Substitutions in a nanobody designed against a DUF1653 protein

The target is a DUF1653 domain-containing protein, possibly just one domain of it.

Target sequence: MQQSLKPGIYQHYKGGKYQVHHIATHSETGELMVVYQTLYGNFDFWVRPLSMFCEHVTVDDVATPRFKYICEPDA

Starting nanobody, numbered sequentially rather than by an antibody scheme: QVQLQESGGGLVQAGGSLRLSCAASGSTSSIDIMGWYRQAPGKEREQVAGIARRGIKMYADSVKGRFTISRDNDTVYLQMNSLKPEDTAVYYCAAEVFDRGYDGARYLYWGQGTQVTVSS

Folding the sequences together gives this model.
């Protein structure tokens, strides 16, 4: 059972880039949530269910990761 | 719109160093990430390094520890040390502008590319 996600920079299939920080538990549902941050605008923190973060989507008939790991951030 | 002007490519022996520069002009306040991609013959273009406005840097595993990206306003630099023949490629400056909606989209602007050739 895979319940971990490598922290680091990910690219959304539409090109957007985000930093994944943590996995958190939704206190009301028990669902695992990915905590990630925009690399643009106000650098806001967003959440998304782990299963949806890691799923594949169909783009032009090709199964494509919704988010693909790119690298570790370097400050 | 954004225009990018690269400089600093060339021929260098393995173990040597080069410094690439890229100056952005036009609607530069909209640029979210500046960086460098490269494309070797027969291969797809790959990201080498990038820098976001708050200074977060990104590197491909193959160059980490050897390449350093930096930014001064609308100019981005790539210091390339300990160069290897495998680093031979056309290097493209890139500016990434993210759509402010929730759809994850971005626009890319490219420079014309500069050849880096590392001889053994």
């Amino acid at each position: 059972m895979q319940q971990s996600l490598k922290p680091g920079i990910y690219q959304h299939y539409k090109g957007g880039k985000y930093q994944v920080h943590h996995i958190a538990t939704h206190s009301e549902t028990g669902e695992l949530m990915v905590v990630y941050q925009t690399l643009y605008g106000n650098f806001d923190f967003w959440v998304r269910p782990l299963s949806m973060f890691c799923e594949h989507v169909t783009v032009d008939d090709v199964a494509t990761p919704r988010f693909k790991y790119i690298c570790e951030p370097d400050a | 719109q954004v225009q990018l002007q690269e400089s600093g490519g060339g021929l260098v022996q393995a173990g040597g160093s080069l410094r690439l520069s890229c100056a952005a002009s036009g609607s530069t306040s909209s640029i979210d990430i500046m960086g460098w991609y490269r494309q070797a013959p027969g291969k797809e273009r790959e990201q080498v390094a990038g820098i976001a406005r708050r200074g977060i840097k990104m590197y491909a595993d193959s160059v980490k520890g050897r390449f350093t990206i930096s930014r001064d306003n609308d100019t981005v630099y790539l210091q390339m040390n300990s160069l290897k023949p495998e680093d031979t490629a056309v290097y493209y400056c890139a500016a990434e502008v993210f759509d402010r909606g929730y759809d994850g989209a971005r626009y890319l602007y490219w420079g014309q590319g500069t050849q880096v050739t590392v001889s053994s």

All structures and outcomes here come from comparing computer-predicted interfaces, and none has been measured.

The first round changes the nanobody's glutamate 96 to glutamine and glycine 101 to methionine, both in CDR3, and comes out far behind in the prediction. In the parent, here the starting design, Glu96 forms a salt bridge with target Lys17, while Gly101 only grazes target Tyr40. Glutamine lacks the charge for that bridge, a plausible cause, but the variant cannot be placed reliably on the target.

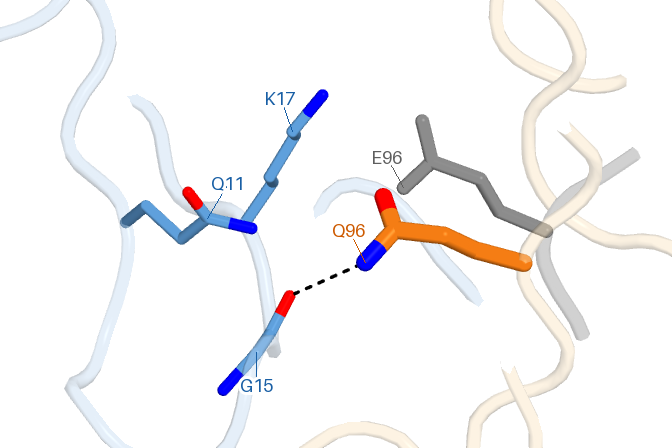
Glutamate 96 to glutamine near target Gly15 and Lys17, with the old side chain gray, the new one orange and target residues blue. Dashes in these pictures mark polar contacts in a single prediction; the text counts only contacts that most of the models share.

Next, aspartate 32 to arginine in CDR1, with aspartate 103 to asparagine in CDR3, is strongly disfavored by the calculation. Asp32 rests against target Tyr40, and Asp103 brushes target His12 and Lys14. Two negative charges disappear, though the new binding geometry is too uncertain to show which matters.

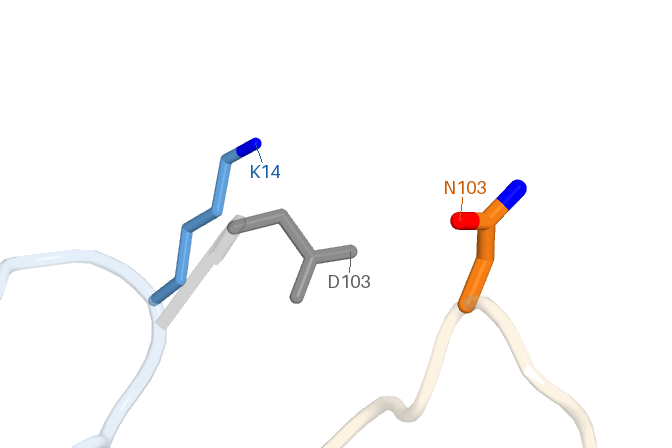
Aspartate 103 to asparagine near target Lys14, with the variant laid onto the parent's pose.

Isoleucine 56 to valine in CDR2 and arginine 106 to alanine in CDR3 leave the prediction about level, so the parent stays. Val56 settles against target Leu39, which isoleucine hardly reached. Arg106 hydrogen-bonded to the backbone of target Gly15 but held a positive charge near target Lys17. Ala106 still touches Gly15 and bonds backbone to backbone with target Lys14, so the arginine looks dispensable.

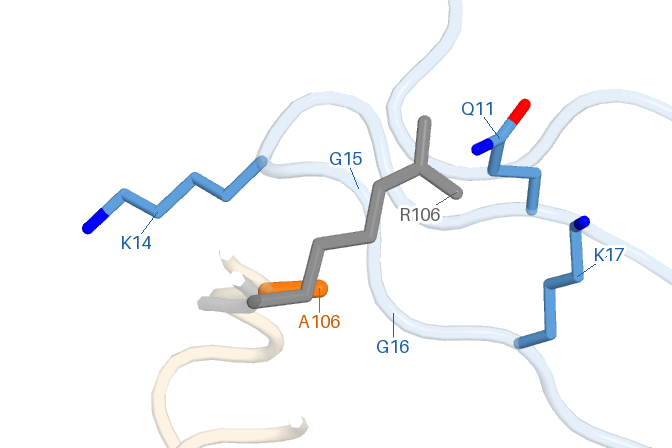
Arginine 106 to alanine beside target Lys14, Gly15 and Lys17.

Lysine 57 to threonine in CDR2, paired with tyrosine 102 to proline in CDR3, is expected to hurt. Thr57 keeps the backbone pairing with target Asp74 and adds a hydrogen bond. Pro102 touches target Trp46, as tyrosine did, and also bonds to target Tyr36. The nanobody's Asp103 gains a salt bridge to target Arg48, while its Arg106 loses the bond to Gly15. These mostly richer contacts do not explain the decline.

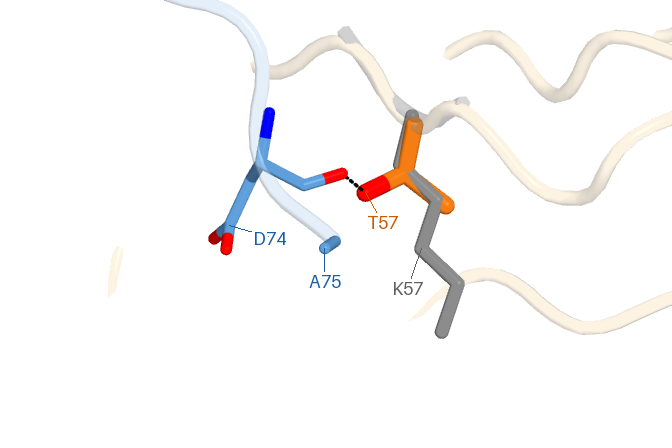
Lysine 57 to threonine beside target Asp74 and Ala75.

With phenylalanine 98 to tryptophan and glycine 104 to glutamine, both in CDR3, the nanobody is expected to be a weaker binder. Phe98 lies against target Gly16, Lys17 and Tyr40, and Gly104 pairs its backbone with Gly16. Larger residues may crowd this close approach, although the model offers no dependable arrangement to check.

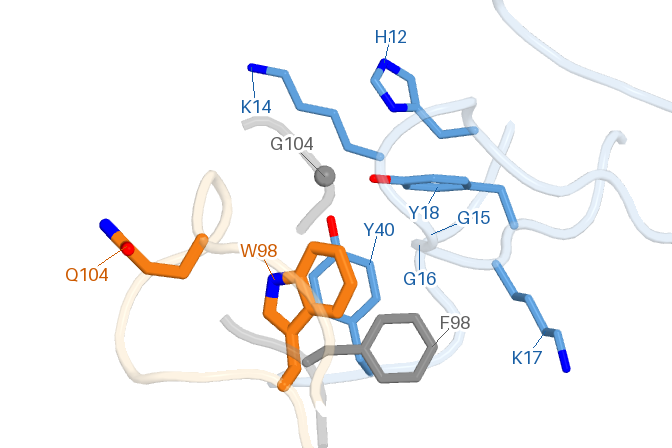
Phenylalanine 98 to tryptophan and glycine 104 to glutamine around target Gly16, Lys17 and Tyr40.

Aspartate 32 to leucine plus phenylalanine 98 to serine falls far behind in the prediction. Both original residues touch target Tyr40, and serine cannot replace the broad surface of an aromatic ring. How this variant would sit remains unresolved.

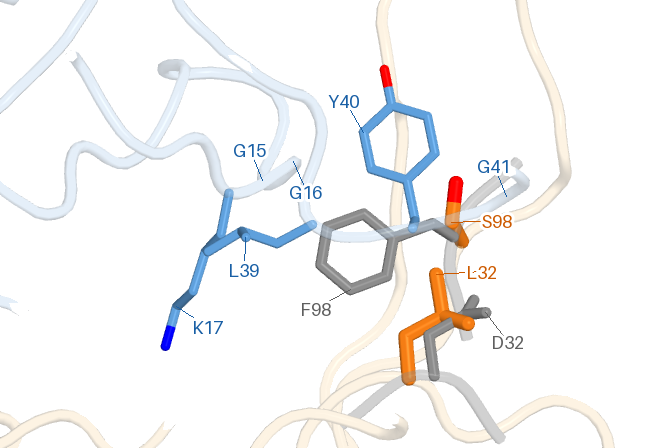
Aspartate 32 to leucine and phenylalanine 98 to serine near target Lys17 and Tyr40.

Combining glutamate 96 to glutamine with aspartate 103 to asparagine is expected to hurt badly. Both substitutions preserve shape but remove charge, and again no reliable complex emerges. That suggests CDR3 needs negative charge facing target Lys17 or its neighbors, without separating the two positions.

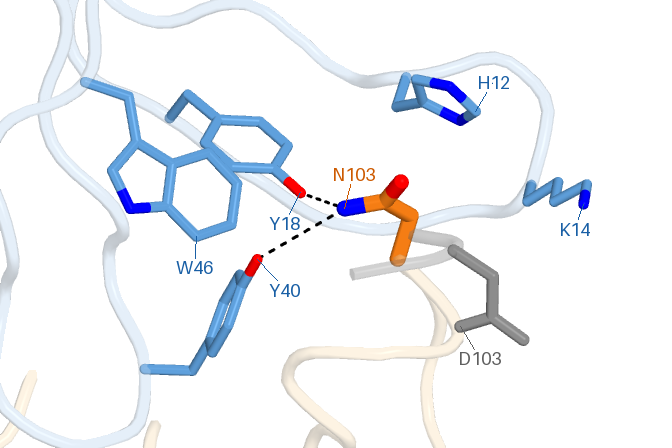
Aspartate 103 to asparagine near target His12, Lys14 and Trp46.

Aspartate 32 to glutamate, alongside alanine 52 to leucine in CDR2, is heavily disfavored. Glutamate keeps the charge beside target Tyr40 but is longer, and leucine adds bulk where alanine skimmed target Leu39 and Phe43. Either might be too large, but the placement is too doubtful to tell.

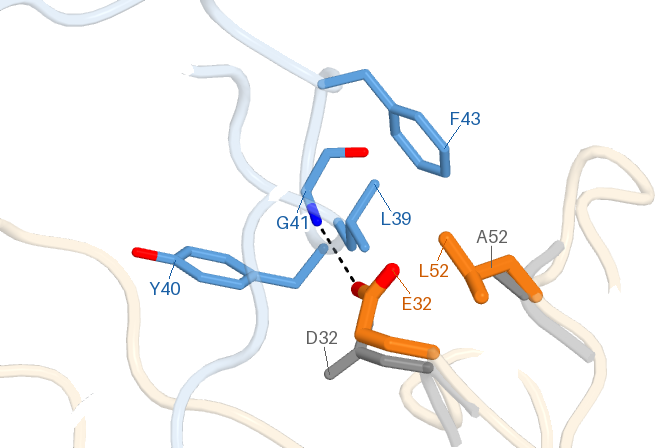
Aspartate 32 to glutamate and alanine 52 to leucine near target Leu39, Tyr40 and Phe43.

Phenylalanine 98 to tyrosine with arginine 106 to isoleucine comes out ahead in the prediction and becomes the parent. Tyr98 keeps the ring against target Gly16 and Tyr40 and adds a hydrogen bond to the backbone of target Lys17. Ile106 gives up arginine's bond to target Gly15 but still covers it, with no positive charge near Lys17. Either change could account for the gain, which comes even though the nanobody's Ile33 and Gln47 lose contact with Lys17.

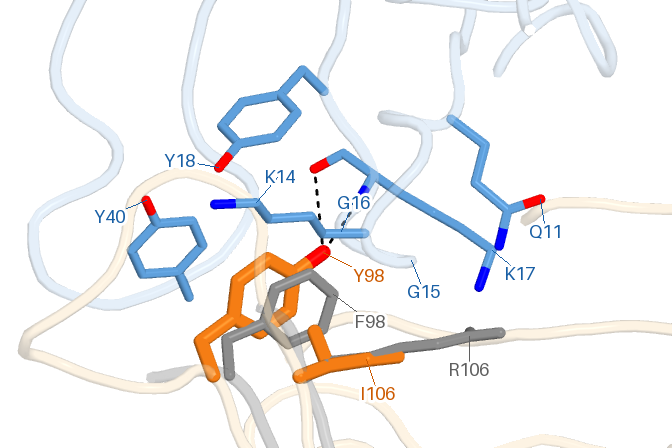
Phenylalanine 98 to tyrosine and arginine 106 to isoleucine around target Gly15, Lys17 and Tyr40.

Alanine 52 to valine and aspartate 103 to glutamate are together expected to help, and both are carried forward. Val52 turns a glancing touch on target Leu39 into hydrophobic packing. Glu103, one carbon longer than aspartate, forms a salt bridge with target Arg48, hydrogen-bonds to target Tyr36 and lies against target Trp46. CDR2 gains contacts too: Arg53 bonds to the backbone of target Gly41, Ile56 meets target Pro73, and Met58 reaches target Lys17.

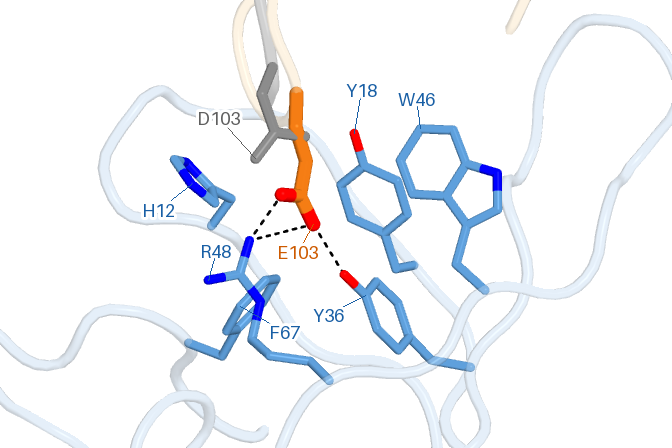
Aspartate 103 to glutamate among target Tyr36, Trp46 and Arg48.

In CDR1, aspartate 32 to serine with isoleucine 33 to valine comes out behind the new parent in the prediction. Ser32 still touches target Tyr40. Ile33 is back against target Lys17 in this parent, and the shorter valine loses that contact, only brushing target Leu39. Isoleucine's extra reach may matter.

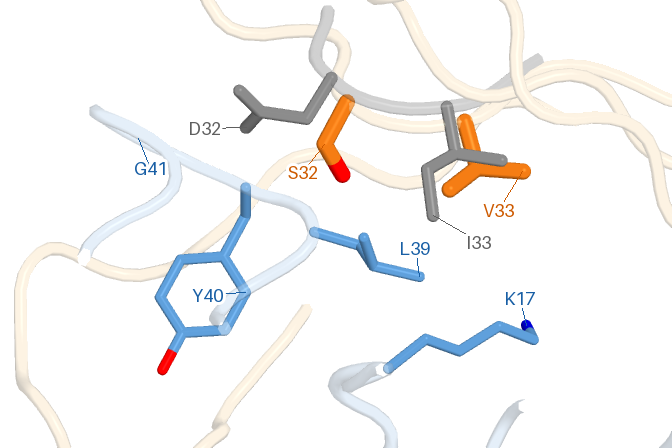
Aspartate 32 to serine and isoleucine 33 to valine near target Lys17, Leu39 and Tyr40.

Isoleucine 33 to aspartate and, in CDR2, tyrosine 59 to phenylalanine give a much weaker predicted binder. Phe59 lies on target Asp74 just as tyrosine did. Asp33 loses the contact with target Lys17 and forms no salt bridge, despite its charge. The nanobody's Arg53 also drops its bond to target Gly41.

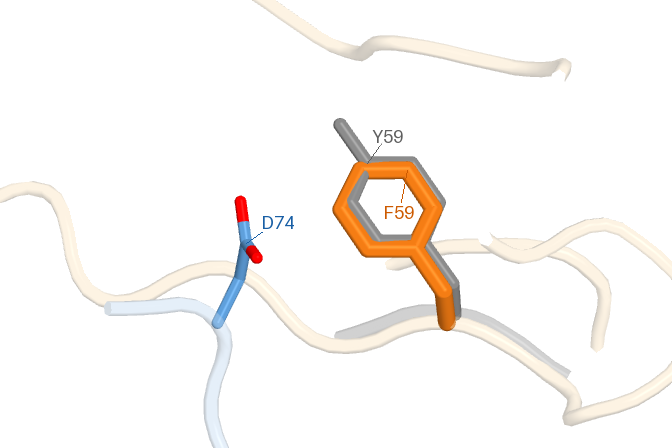
Tyrosine 59 to phenylalanine beside target Asp74.

Tyrosine 59 to phenylalanine, now with tyrosine 98 to phenylalanine, makes little difference to the calculation, and the parent is kept. Phe59 again holds its contact with target Asp74, which points toward Asp33 as the previous round's problem. Phe98 retains target Tyr40 but loses Gly16, Tyr18 and the bond to Lys17, so neither hydroxyl appears essential.

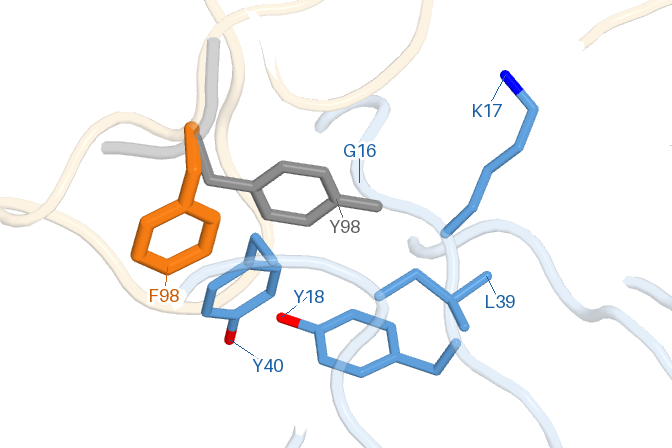
Tyrosine 98 to phenylalanine near target Gly16, Lys17 and Tyr40.

The calculation strongly disfavors aspartate 32 to glutamine with isoleucine 33 to threonine. Gln32 stays on target Tyr40 and adds a hydrogen bond to the backbone of target Gly41. Thr33, like valine and aspartate, loses target Lys17, again suggesting that this position needs a longer nonpolar side chain.

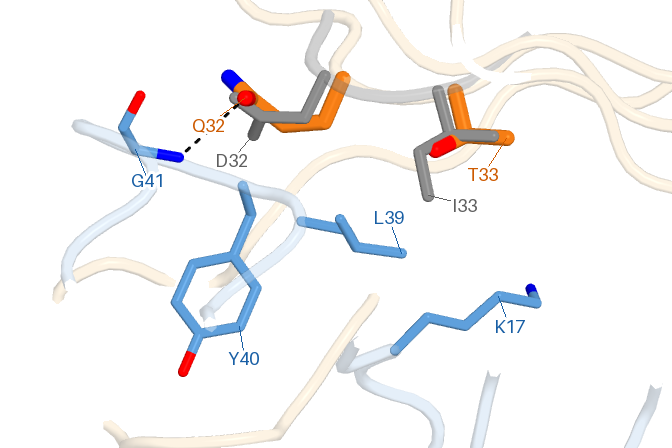
Aspartate 32 to glutamine and isoleucine 33 to threonine near target Lys17, Tyr40 and Gly41.

Aspartate 32 to lysine with arginine 53 to leucine in CDR2 is expected to hurt substantially. Lys32 touches target Tyr40 and Gly41 but reverses the charge. Leu53 leans on target Phe43 and cannot make arginine's hydrogen bond to the Gly41 backbone. Either the reversal or the lost bond could be responsible.

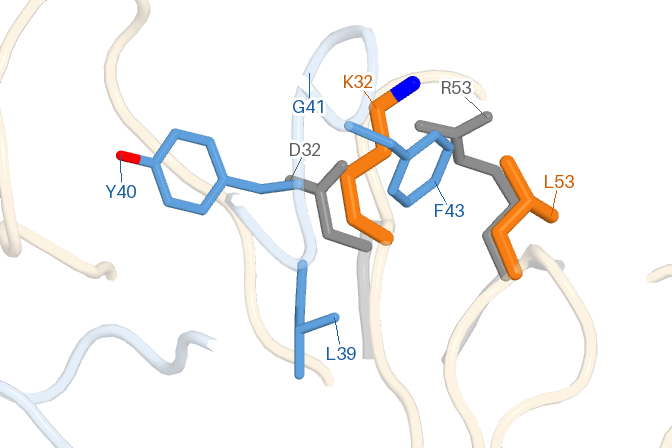
Aspartate 32 to lysine and arginine 53 to leucine near target Tyr40, Gly41 and Phe43.

Arginine 100 to tyrosine and tyrosine 102 to arginine, both in CDR3, are favored by the calculation and kept. Arg100 only skims target Gly41 in the parent, whereas Tyr100 rests against target Tyr40, which also gains a hydrogen bond from the nanobody's Tyr98. Neither residue at 102 makes a lasting contact, so the added aromatic packing is the likelier, though untested, explanation.

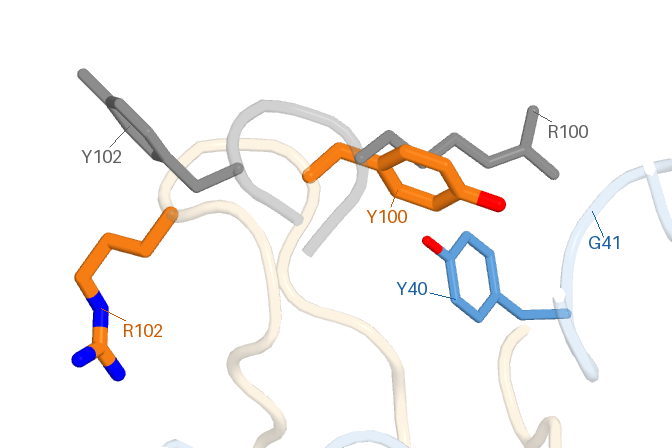
Arginine 100 to tyrosine and tyrosine 102 to arginine, shown with target Tyr40 and Gly41.

This is the best design overall, far ahead of the start in the prediction and with a confidently modelled interface. It carries Val52, Tyr98, Tyr100, Arg102, Glu103 and Ile106.

Final sequence: QVQLQESGGGLVQAGGSLRLSCAASGSTSSIDIMGWYRQAPGKEREQVAGIVRRGIKMYADSVKGRFTISRDNDTVYLQMNSLKPEDTAVYYCAAEVYDYGREGAIYLYWGQGTQVTVSS

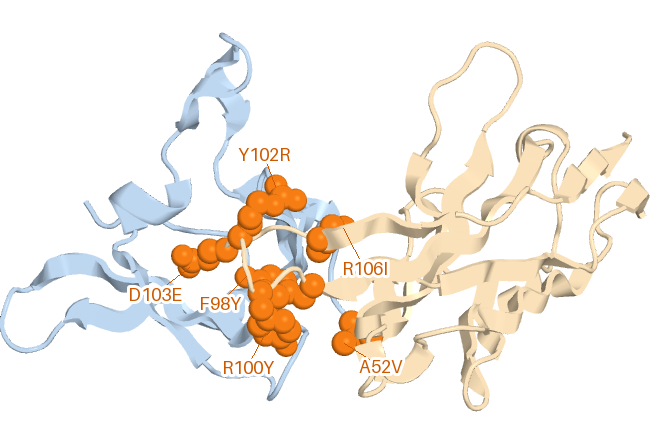
The final complex, with the target pale blue, the nanobody pale orange and the changed side chains as orange spheres.

The predictions favor a binder that surrounds target Lys17 and Tyr40. Lys17 takes a salt bridge from Glu96 and nonpolar contact from Ile33 and Met58, while Tyr40 takes Asp32 and aromatic rings at 98 and 100. Along target Lys14 to Gly16, the favored arrangement has Gly104 for backbone pairing and an uncharged Ile106. In CDR2, Val52 suits target Leu39, Arg53 bonds to target Gly41, and Lys57's backbone and a ring at 59 meet target Asp74. Glutamate at 103 belongs to a favored pair, though its bridge to target Arg48 is not evident in the final model.

The calculation disfavors designs that neutralize 96 or 103, shorten Ile33, replace Asp32, enlarge Gly104, or put serine or tryptophan at 98. Because every substitution came with a partner, these are patterns across pairs, and no single residue's effect is established.